# Design review: a minibinder against a Shewanella GyrI-like domain-containing protein

Target sequence: MKLIHLDDKQIHGLKVRTNNAAEMQPASGKIGPLWQQFHARYGSRLNAGTPVYGVYHEYQSDMHADFSVLAGTTADSLAAASADNAMAEVTLVAGDYLQFSAEGEMPGSVIDLWGRVWAYFASADCPYRRRYLTDFECYPNDSRVEICIGVVG

Starting binder, 71 residues: GKSPFEQVKEYLEELLRYLEENGGDDPDGREKIAMVEELLEYLRENKDNLSDDDLIQILFAFKAVLFERRR

Structure prediction before any mutation:
Amino acid sequence: MKLIHLDDKQIHGLKVRTNNAAEMQPASGKIGPLWQQFHARYGSRLNAGTPVYGVYHEYQSDMHADFSVLAGTTADSLAAASADNAMAEVTLVAGDYLQFSAEGEMPGSVIDLWGRVWAYFASADCPYRRRYLTDFECYPNDSRVEICIGVVG
Amino acid sequence: GKSPFEQVKEYLEELLRYLEENGGDDPDGREKIAMVEELLEYLRENKDNLSDDDLIQILFAFKAVLFERRR
Repeated sequence: MKLIHLDDKQIHGLKVRTNNAAEMQPASGKIGPLWQQFHARYGSRLNAGTPVYGVYHEYQSDMHADFSVLAGTTADSLAAASADNAMAEVTLVAGDYLQFSAEGEMPGSVIDLWGRVWAYFASADCPYRRRYLTDFECYPNDSRVEICIGVVG
Repeated sequence: GKSPFEQVKEYLEELLRYLEENGGDDPDGREKIAMVEELLEYLRENKDNLSDDDLIQILFAFKAVLFERRR
């Protein structure tokens, strides 16, 4: 885990609006279909070195209310699809982030990584507070995941 | 209502049944089955150490891995 400062970065893809209760129900969950649609629409434009992002943003307040999820990649990777009117975009908001990373076979590596993220923020000694502007997962390749959580501290 | 742990566990059990009935005979379906089984085992082993927020975010990331890359 390390504290990093990021500049604004634009991510393009597909977006849904959801909440935790909806996502725990197979009939109302939107995150699964989001990723399926992203792959179906843009997957042929991605190669092994193309980073894939899952971006949590547009929080109504925090993670316990409504928020948006964008499945996407860098603008350069989707340049040939620029005329696609279904394409959405999000800016990863400039600021301080805590970056957690793992390497290994998925889903085990990403499951373990999220467990470490929540253990860190659940600690009574955690000196950071979450911003709830943009938080994201980045998959730079098939064996590495990075989770960046926007913070103030 | 049911706890978030019970809701996520039931979601995964239902997904597992669906995959076993509809995809268990091919390599991609078997890989997805193995992934769901891995998460169910993780939840069982960590039941007392996972907050509601942990469970939900793990489910979101799991959906990303299961449904997007390589499938």

The site ran from target Asn20–Pro26, past Trp35, to the helix bearing Pro107, Ile111, Trp114 and Trp118, and included strand residues Tyr56 and Phe67. The binder laid its third helix across this surface, supported by helices 1 and 2.

All structures and outcomes here were computed, and none was verified by measurement. Each variant was built on and compared with the running best, and its mutations were carried forward only where stated.

## 1. Arg70Glu

Binder Arg70, in the C-terminal loop, lay against target Asp142. The variant ranked lower and had no reliable pose. Glutamate probably introduced repulsion with the aspartate.

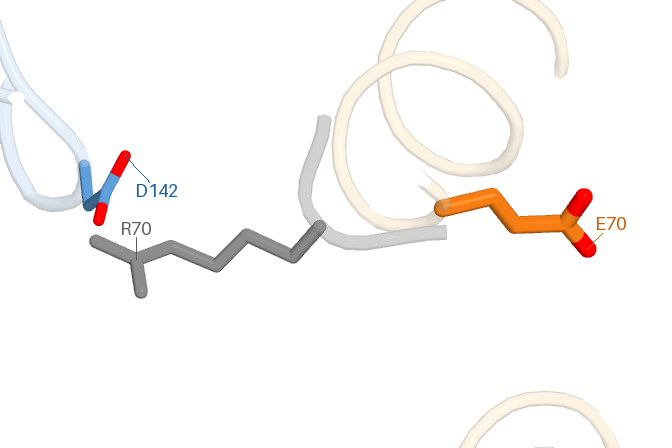
Arg70Glu beside target Asp142, with the old side chain gray, the new one orange and the target blue. The close-ups each come from a single predicted structure, whose polar contacts are dashed; the description keeps to bonds found in a majority of the models.

## 2. Phe62His + Glu68Asp

Phe62 in binder helix 3 touched target Pro107; loop residue Glu68 met target Trp35 and Phe38, its backbone hydrogen-bonding to His39. Predicted affinity decreased, and the pose became uncertain. Either a more polar ring or a shorter acid could have been responsible.

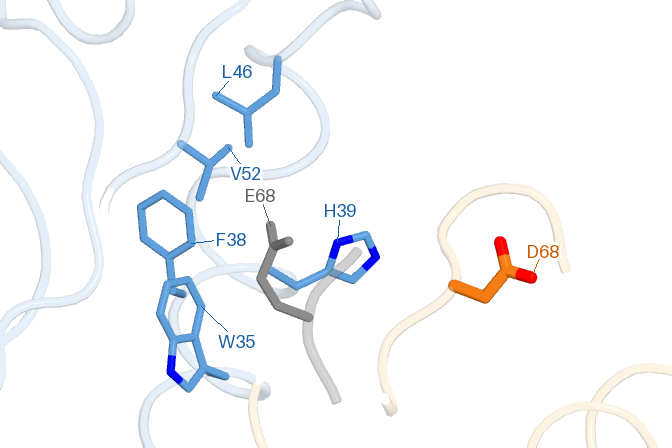
Glu68Asp, laid onto the earlier pose, near target Trp35, Phe38 and His39.

## 3. Ala61Trp

Binder Ala61, midway along helix 3, contacted target Val110. Tryptophan was computed to be unfavorable. No dependable pose emerged, perhaps because the indole was too large for the space.

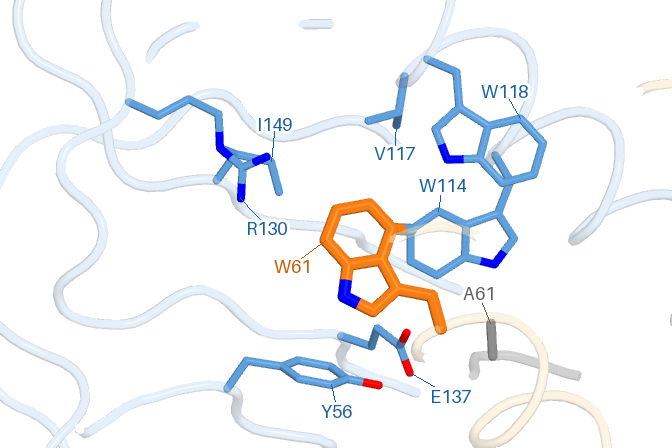
Ala61Trp among target Tyr56, Trp114, Trp118 and Glu137.

## 4. Lys63Arg

From binder helix 3, Lys63 formed a salt bridge with target Glu23, hydrogen-bonded to its backbone and touched Ile31 and Gly32. Computed binding went down, leaving the placement unclear. Arginine preserved the charge, so lysine's compact ammonium group probably mattered.

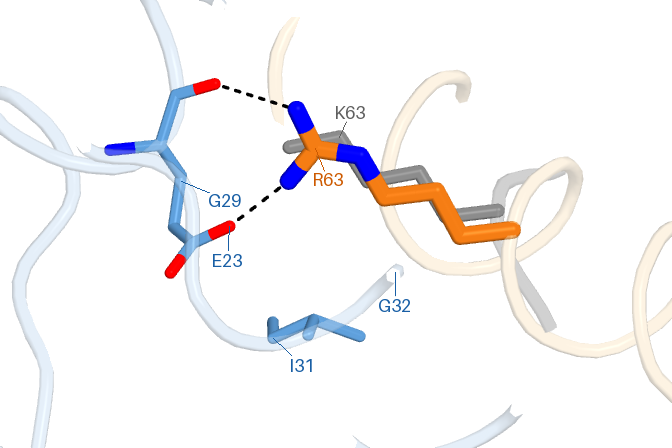
Lys63Arg with target Glu23, Ile31 and Gly32.

## 5. Tyr42Asp + Phe67Leu

Binder Tyr42 (helix 2) rested on target Ile111, and binder Phe67 (helix 3) on target Gly32, Trp35 and Gln36. The pair was predicted to weaken binding and gave no trustworthy pose. Losing either aromatic ring might have loosened the packing.

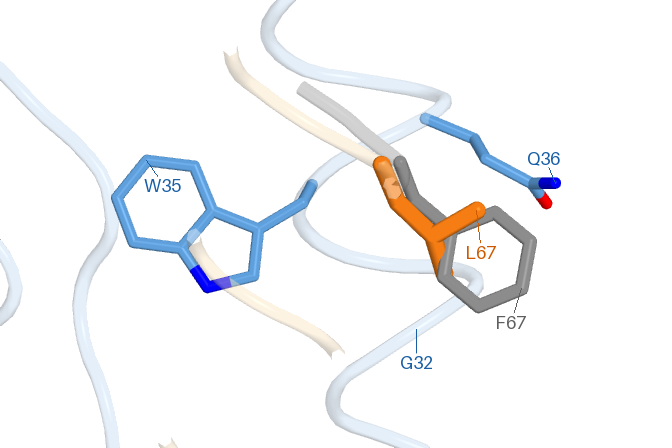
Phe67Leu beside target Gly32, Trp35 and Gln36.

## 6. Val8Phe

Val8 in binder helix 1 touched target Met24. Phenylalanine ranked lower. Its contacts could not be assigned, but the ring may have crowded the other binder residues surrounding that methionine.

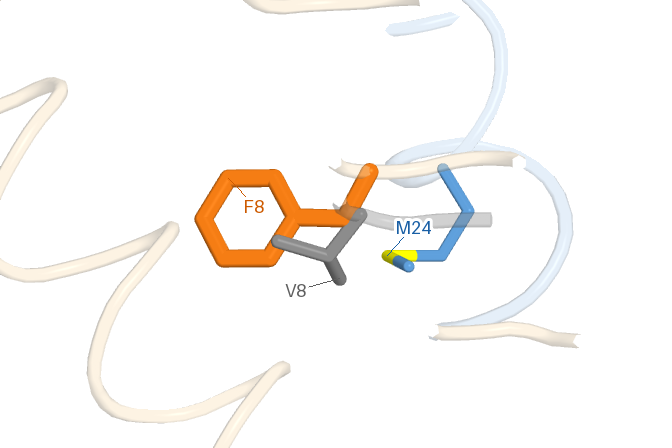
Val8Phe next to target Met24.

## 7. Phe62Leu

Binder Phe62 leaned against target Pro107. With leucine, predicted affinity decreased and the pose was unresolved. Aromatic faces stack well on proline, so hydrophobicity alone was probably insufficient.

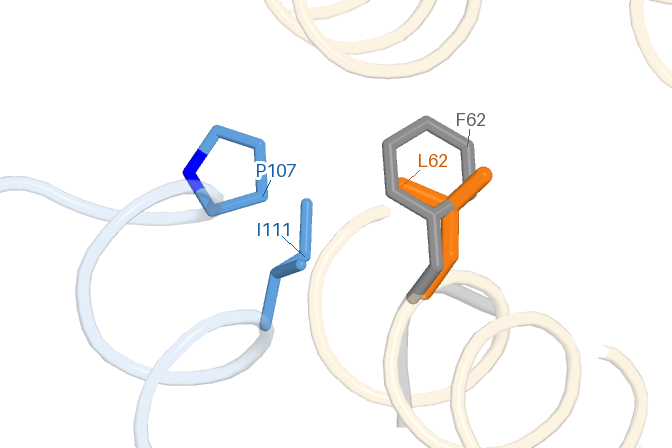
Phe62Leu with target Pro107 and Ile111.

## 8. Ala61Ser

The methyl group of binder Ala61 met target Val110. Serine left the ranking about the same. It hydrogen-bonded to target Trp114 and Glu137, while binder Asp53 gained a bond to target His64 and binder Glu68 reached target Val52. The new bonds may only have repaid the cost of burying a hydroxyl.

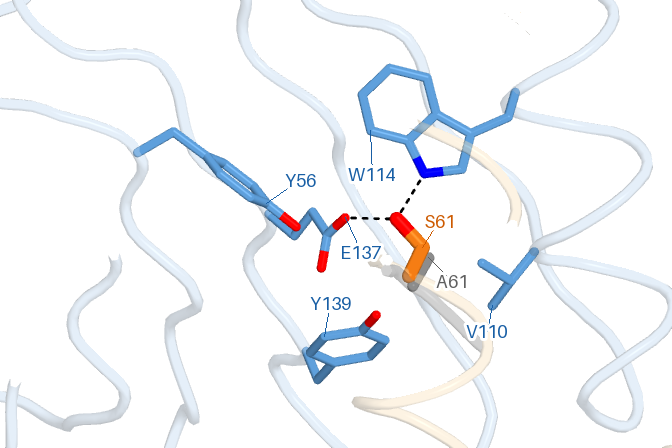
Ala61Ser among target Val110, Trp114 and Glu137.

## 9. Phe62Asn

This mutation replaced the binder ring on target Pro107 with a small amide. It was computed to be unfavorable, with no credible pose. As with leucine, loss of the broad nonpolar face was a likely cause.

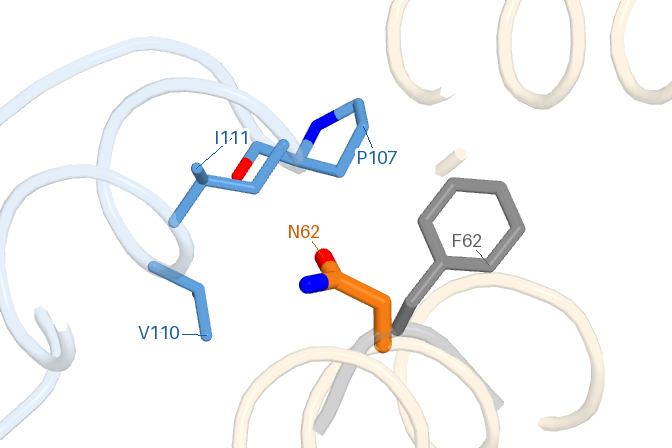
Phe62Asn near target Pro107, Val110 and Ile111.

## 10. Phe60Trp + Arg69His

Phe60 in binder helix 3 sat among target Asn20, Glu23, Ile31, Tyr56 and Phe67; binder loop residue Arg69 had no steady partner. Computed binding was essentially unchanged. Trp60 hydrogen-bonded to target Asn20 and traded Glu23 for Met63, while His69 met target His39. Elsewhere, contacts formed with target His64 and Trp114, but binder Ile58 left target Ile111 and binder Lys63 left target Gly32. Gains and losses may have cancelled.

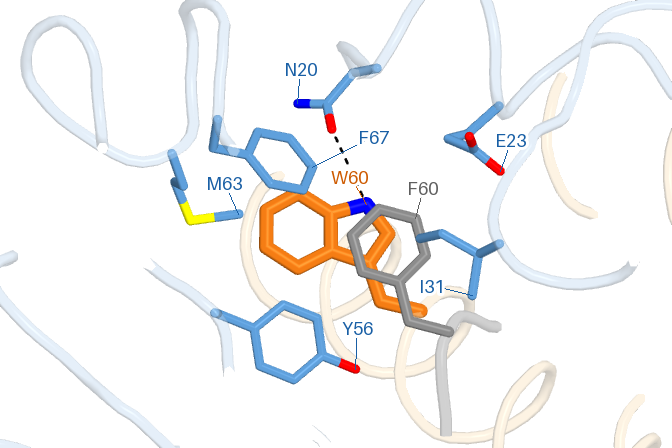
Phe60Trp among target Asn20, Ile31, Tyr56, Met63 and Phe67.

## 11. Leu59Lys

Leu59 in binder helix 3 contacted target Met24. Lysine was predicted to weaken binding, and the binder could not be placed reliably. A charge probably suited this nonpolar contact poorly.

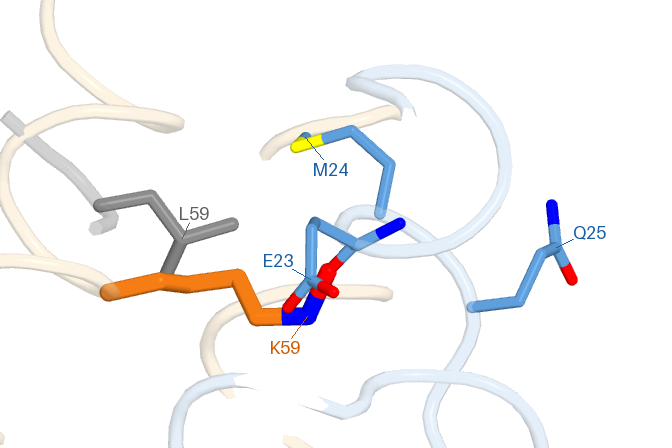
Leu59Lys beside target Glu23, Met24 and Gln25.

## 12. Ile56Tyr

Binder Ile56, early in helix 3, touched target Asn20 and Met24. Predicted affinity held about level. Tyrosine kept both partners, suggesting room for a ring but little benefit from one.

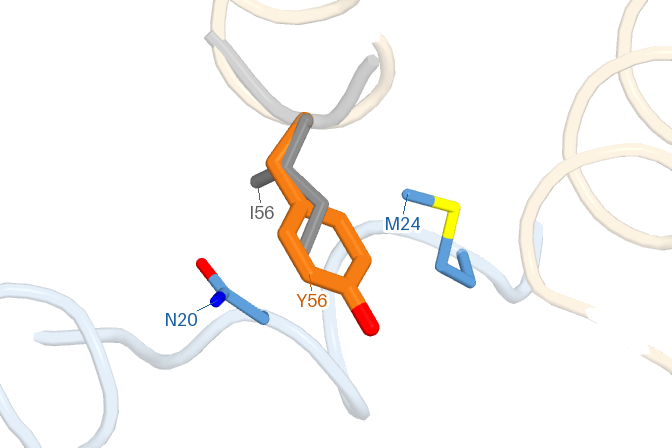
Ile56Tyr with target Asn20 and Met24.

## 13. Leu39Arg

Leu39 in binder helix 2 lay against target Ile111. The variant ranked lower and its pose was uncertain. Arginine likely brought an uncompensated charge into a hydrophobic patch.

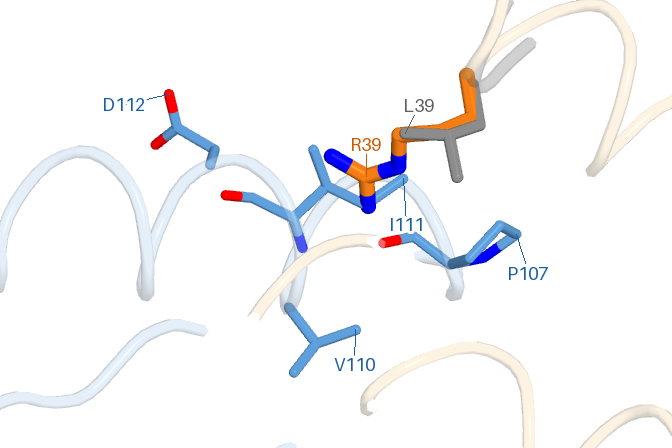
Leu39Arg, laid onto the earlier pose, near target Pro107, Ile111 and Asp112.

## 14. Phe60His

Binder Phe60 occupied the pocket formed by target Asn20, Glu23, Ile31, Tyr56 and Phe67. Computed binding went up sharply, and this variant became the running best. Histidine hydrogen-bonded to Asn20 while retaining the other pocket contacts. Tryptophan had also made that bond, in a pair with no net gain, so the advantage probably came from supplying it with a compact ring.

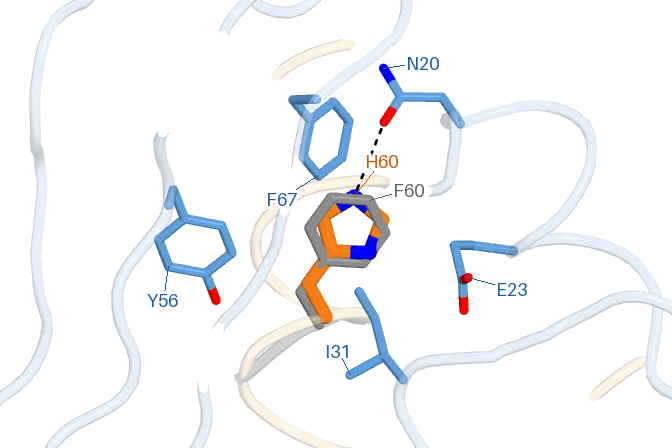
Phe60His among target Asn20, Glu23, Ile31, Tyr56 and Phe67.

## 15. Lys63Asn + Arg70Phe

Binder Lys63 held target Glu23, Ile31 and Gly32; binder Arg70 now touched target Val52 and hydrogen-bonded to the backbones of Asn47 and Thr50. Predicted affinity decreased greatly, and no reliable pose remained. Asparagine could not form the salt bridge, nor phenylalanine those hydrogen bonds, so either could have contributed.

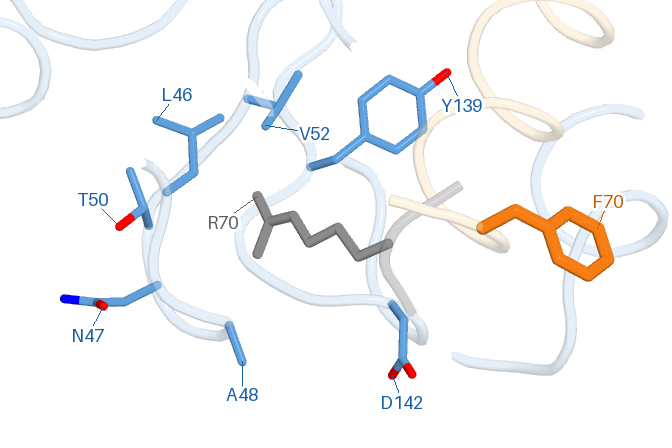
Arg70Phe near target Asn47, Thr50, Val52 and Asp142.

## 16. Ile58Thr + Ala64Gly

In binder helix 3, Ile58 met target Ile111 and Ala64 met target Trp35. The pair ranked far lower. Thr58 kept its partner and binder Ala61 gained contact with target Trp114, but Gly64 only grazed Trp35. Reduced nonpolar surface and a less stable helix were plausible causes, though neither mutation was tested alone.

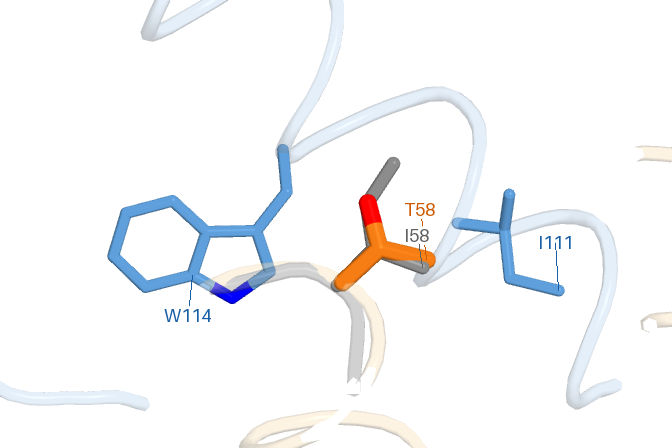
Ile58Thr with target Ile111 and Trp114.

## 17. Asp54Gln

Binder Asp54, near the start of helix 3, rested on target Trp118. Glutamine was computed to be favorable and joined the running best. It kept that contact, while binder Asp53 gained packing and a hydrogen bond with target His64. That bond had also appeared in neutral variants, so the likelier reason was that an uncharged amide suited the indole better.

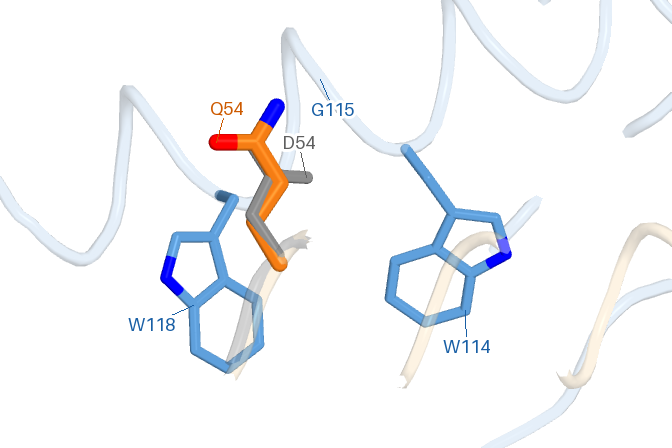
Asp54Gln beside target Trp114, Gly115 and Trp118.

## 18. Phe67Tyr + Glu68Met

Binder Phe67 covered target Gly32, Trp35 and Gln36, and binder Glu68 also touched Trp35. Predicted affinity increased, and both mutations were carried forward. Tyr67 kept the ring's partners, while Met68 moved onto target Tyr139. Binder Gln57 gained contact with target Trp118 as binder Ser51 lost its hydrogen bond there, and the backbone of binder Arg71 bonded to target Asp142. Methionine's packing against an aromatic ring may have helped, but the credit belonged to the pair.

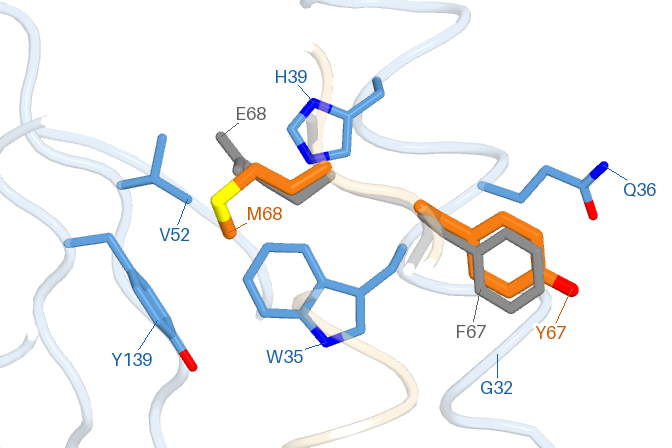
Phe67Tyr + Glu68Met with target Gly32, Trp35, Gln36 and Tyr139.

## 19. Ala61Lys

Binder Ala61 now only brushed target Tyr56, Val110, Trp114, Glu137 and Tyr139. Computed binding went down steeply. Lysine hydrogen-bonded to Tyr56 and pressed against Trp114 and Glu137. The binder's tail gained contacts with target Leu46, Thr50 and Met106, but binder Pro4 lost target Met24 and binder Asp53 lost target His64. Burying a long, charged side chain probably cost more than its contacts returned.

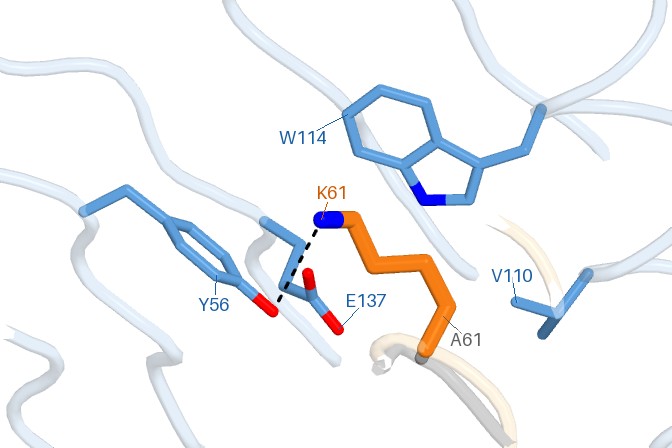
Ala61Lys among target Tyr56, Val110, Trp114 and Glu137.

## The final design

Variant 18 was the overall best and ranked far higher than the start. It carried Asp54Gln + Phe60His + Phe67Tyr + Glu68Met, and its interface was predicted with confidence.

Final sequence: GKSPFEQVKEYLEELLRYLEENGGDDPDGREKIAMVEELLEYLRENKDNLSDDQLIQILHAFKAVLYMRRR

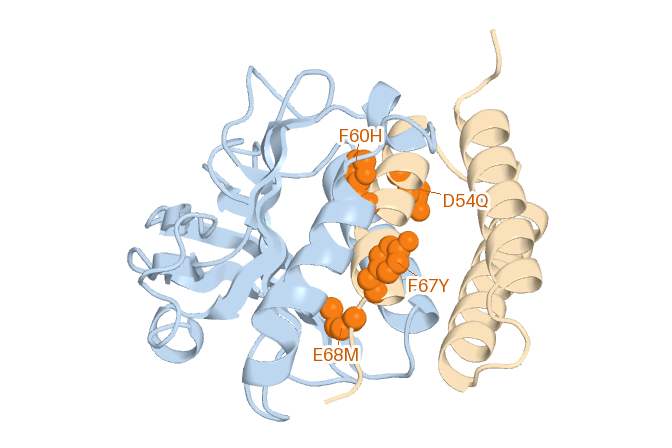
The final complex, with the target pale blue, the binder pale orange and the mutated side chains as orange spheres.

## What the predictions favored

Binder helix 3 carried most of the interface. The predictions favored a compact, hydrogen-bonding ring at binder position 60 facing target Asn20, lysine at 63 for target Glu23, phenylalanine at 62 on target Pro107, and neutral glutamine at 54 against target Trp118. Binder Tyr67 and Met68 were favored as a pair, meeting target Trp35 and Tyr139. Binder position 61 accepted alanine or serine, and 56 accepted isoleucine or tyrosine.

The models argued against bulk at binder positions 8 and 61, positive charges replacing the leucines at 39 and 59, and glutamate at 70. Less certainly, because the mutations came in pairs, they also favored keeping the nonpolar contacts of binder Tyr42, Ile58 and Ala64.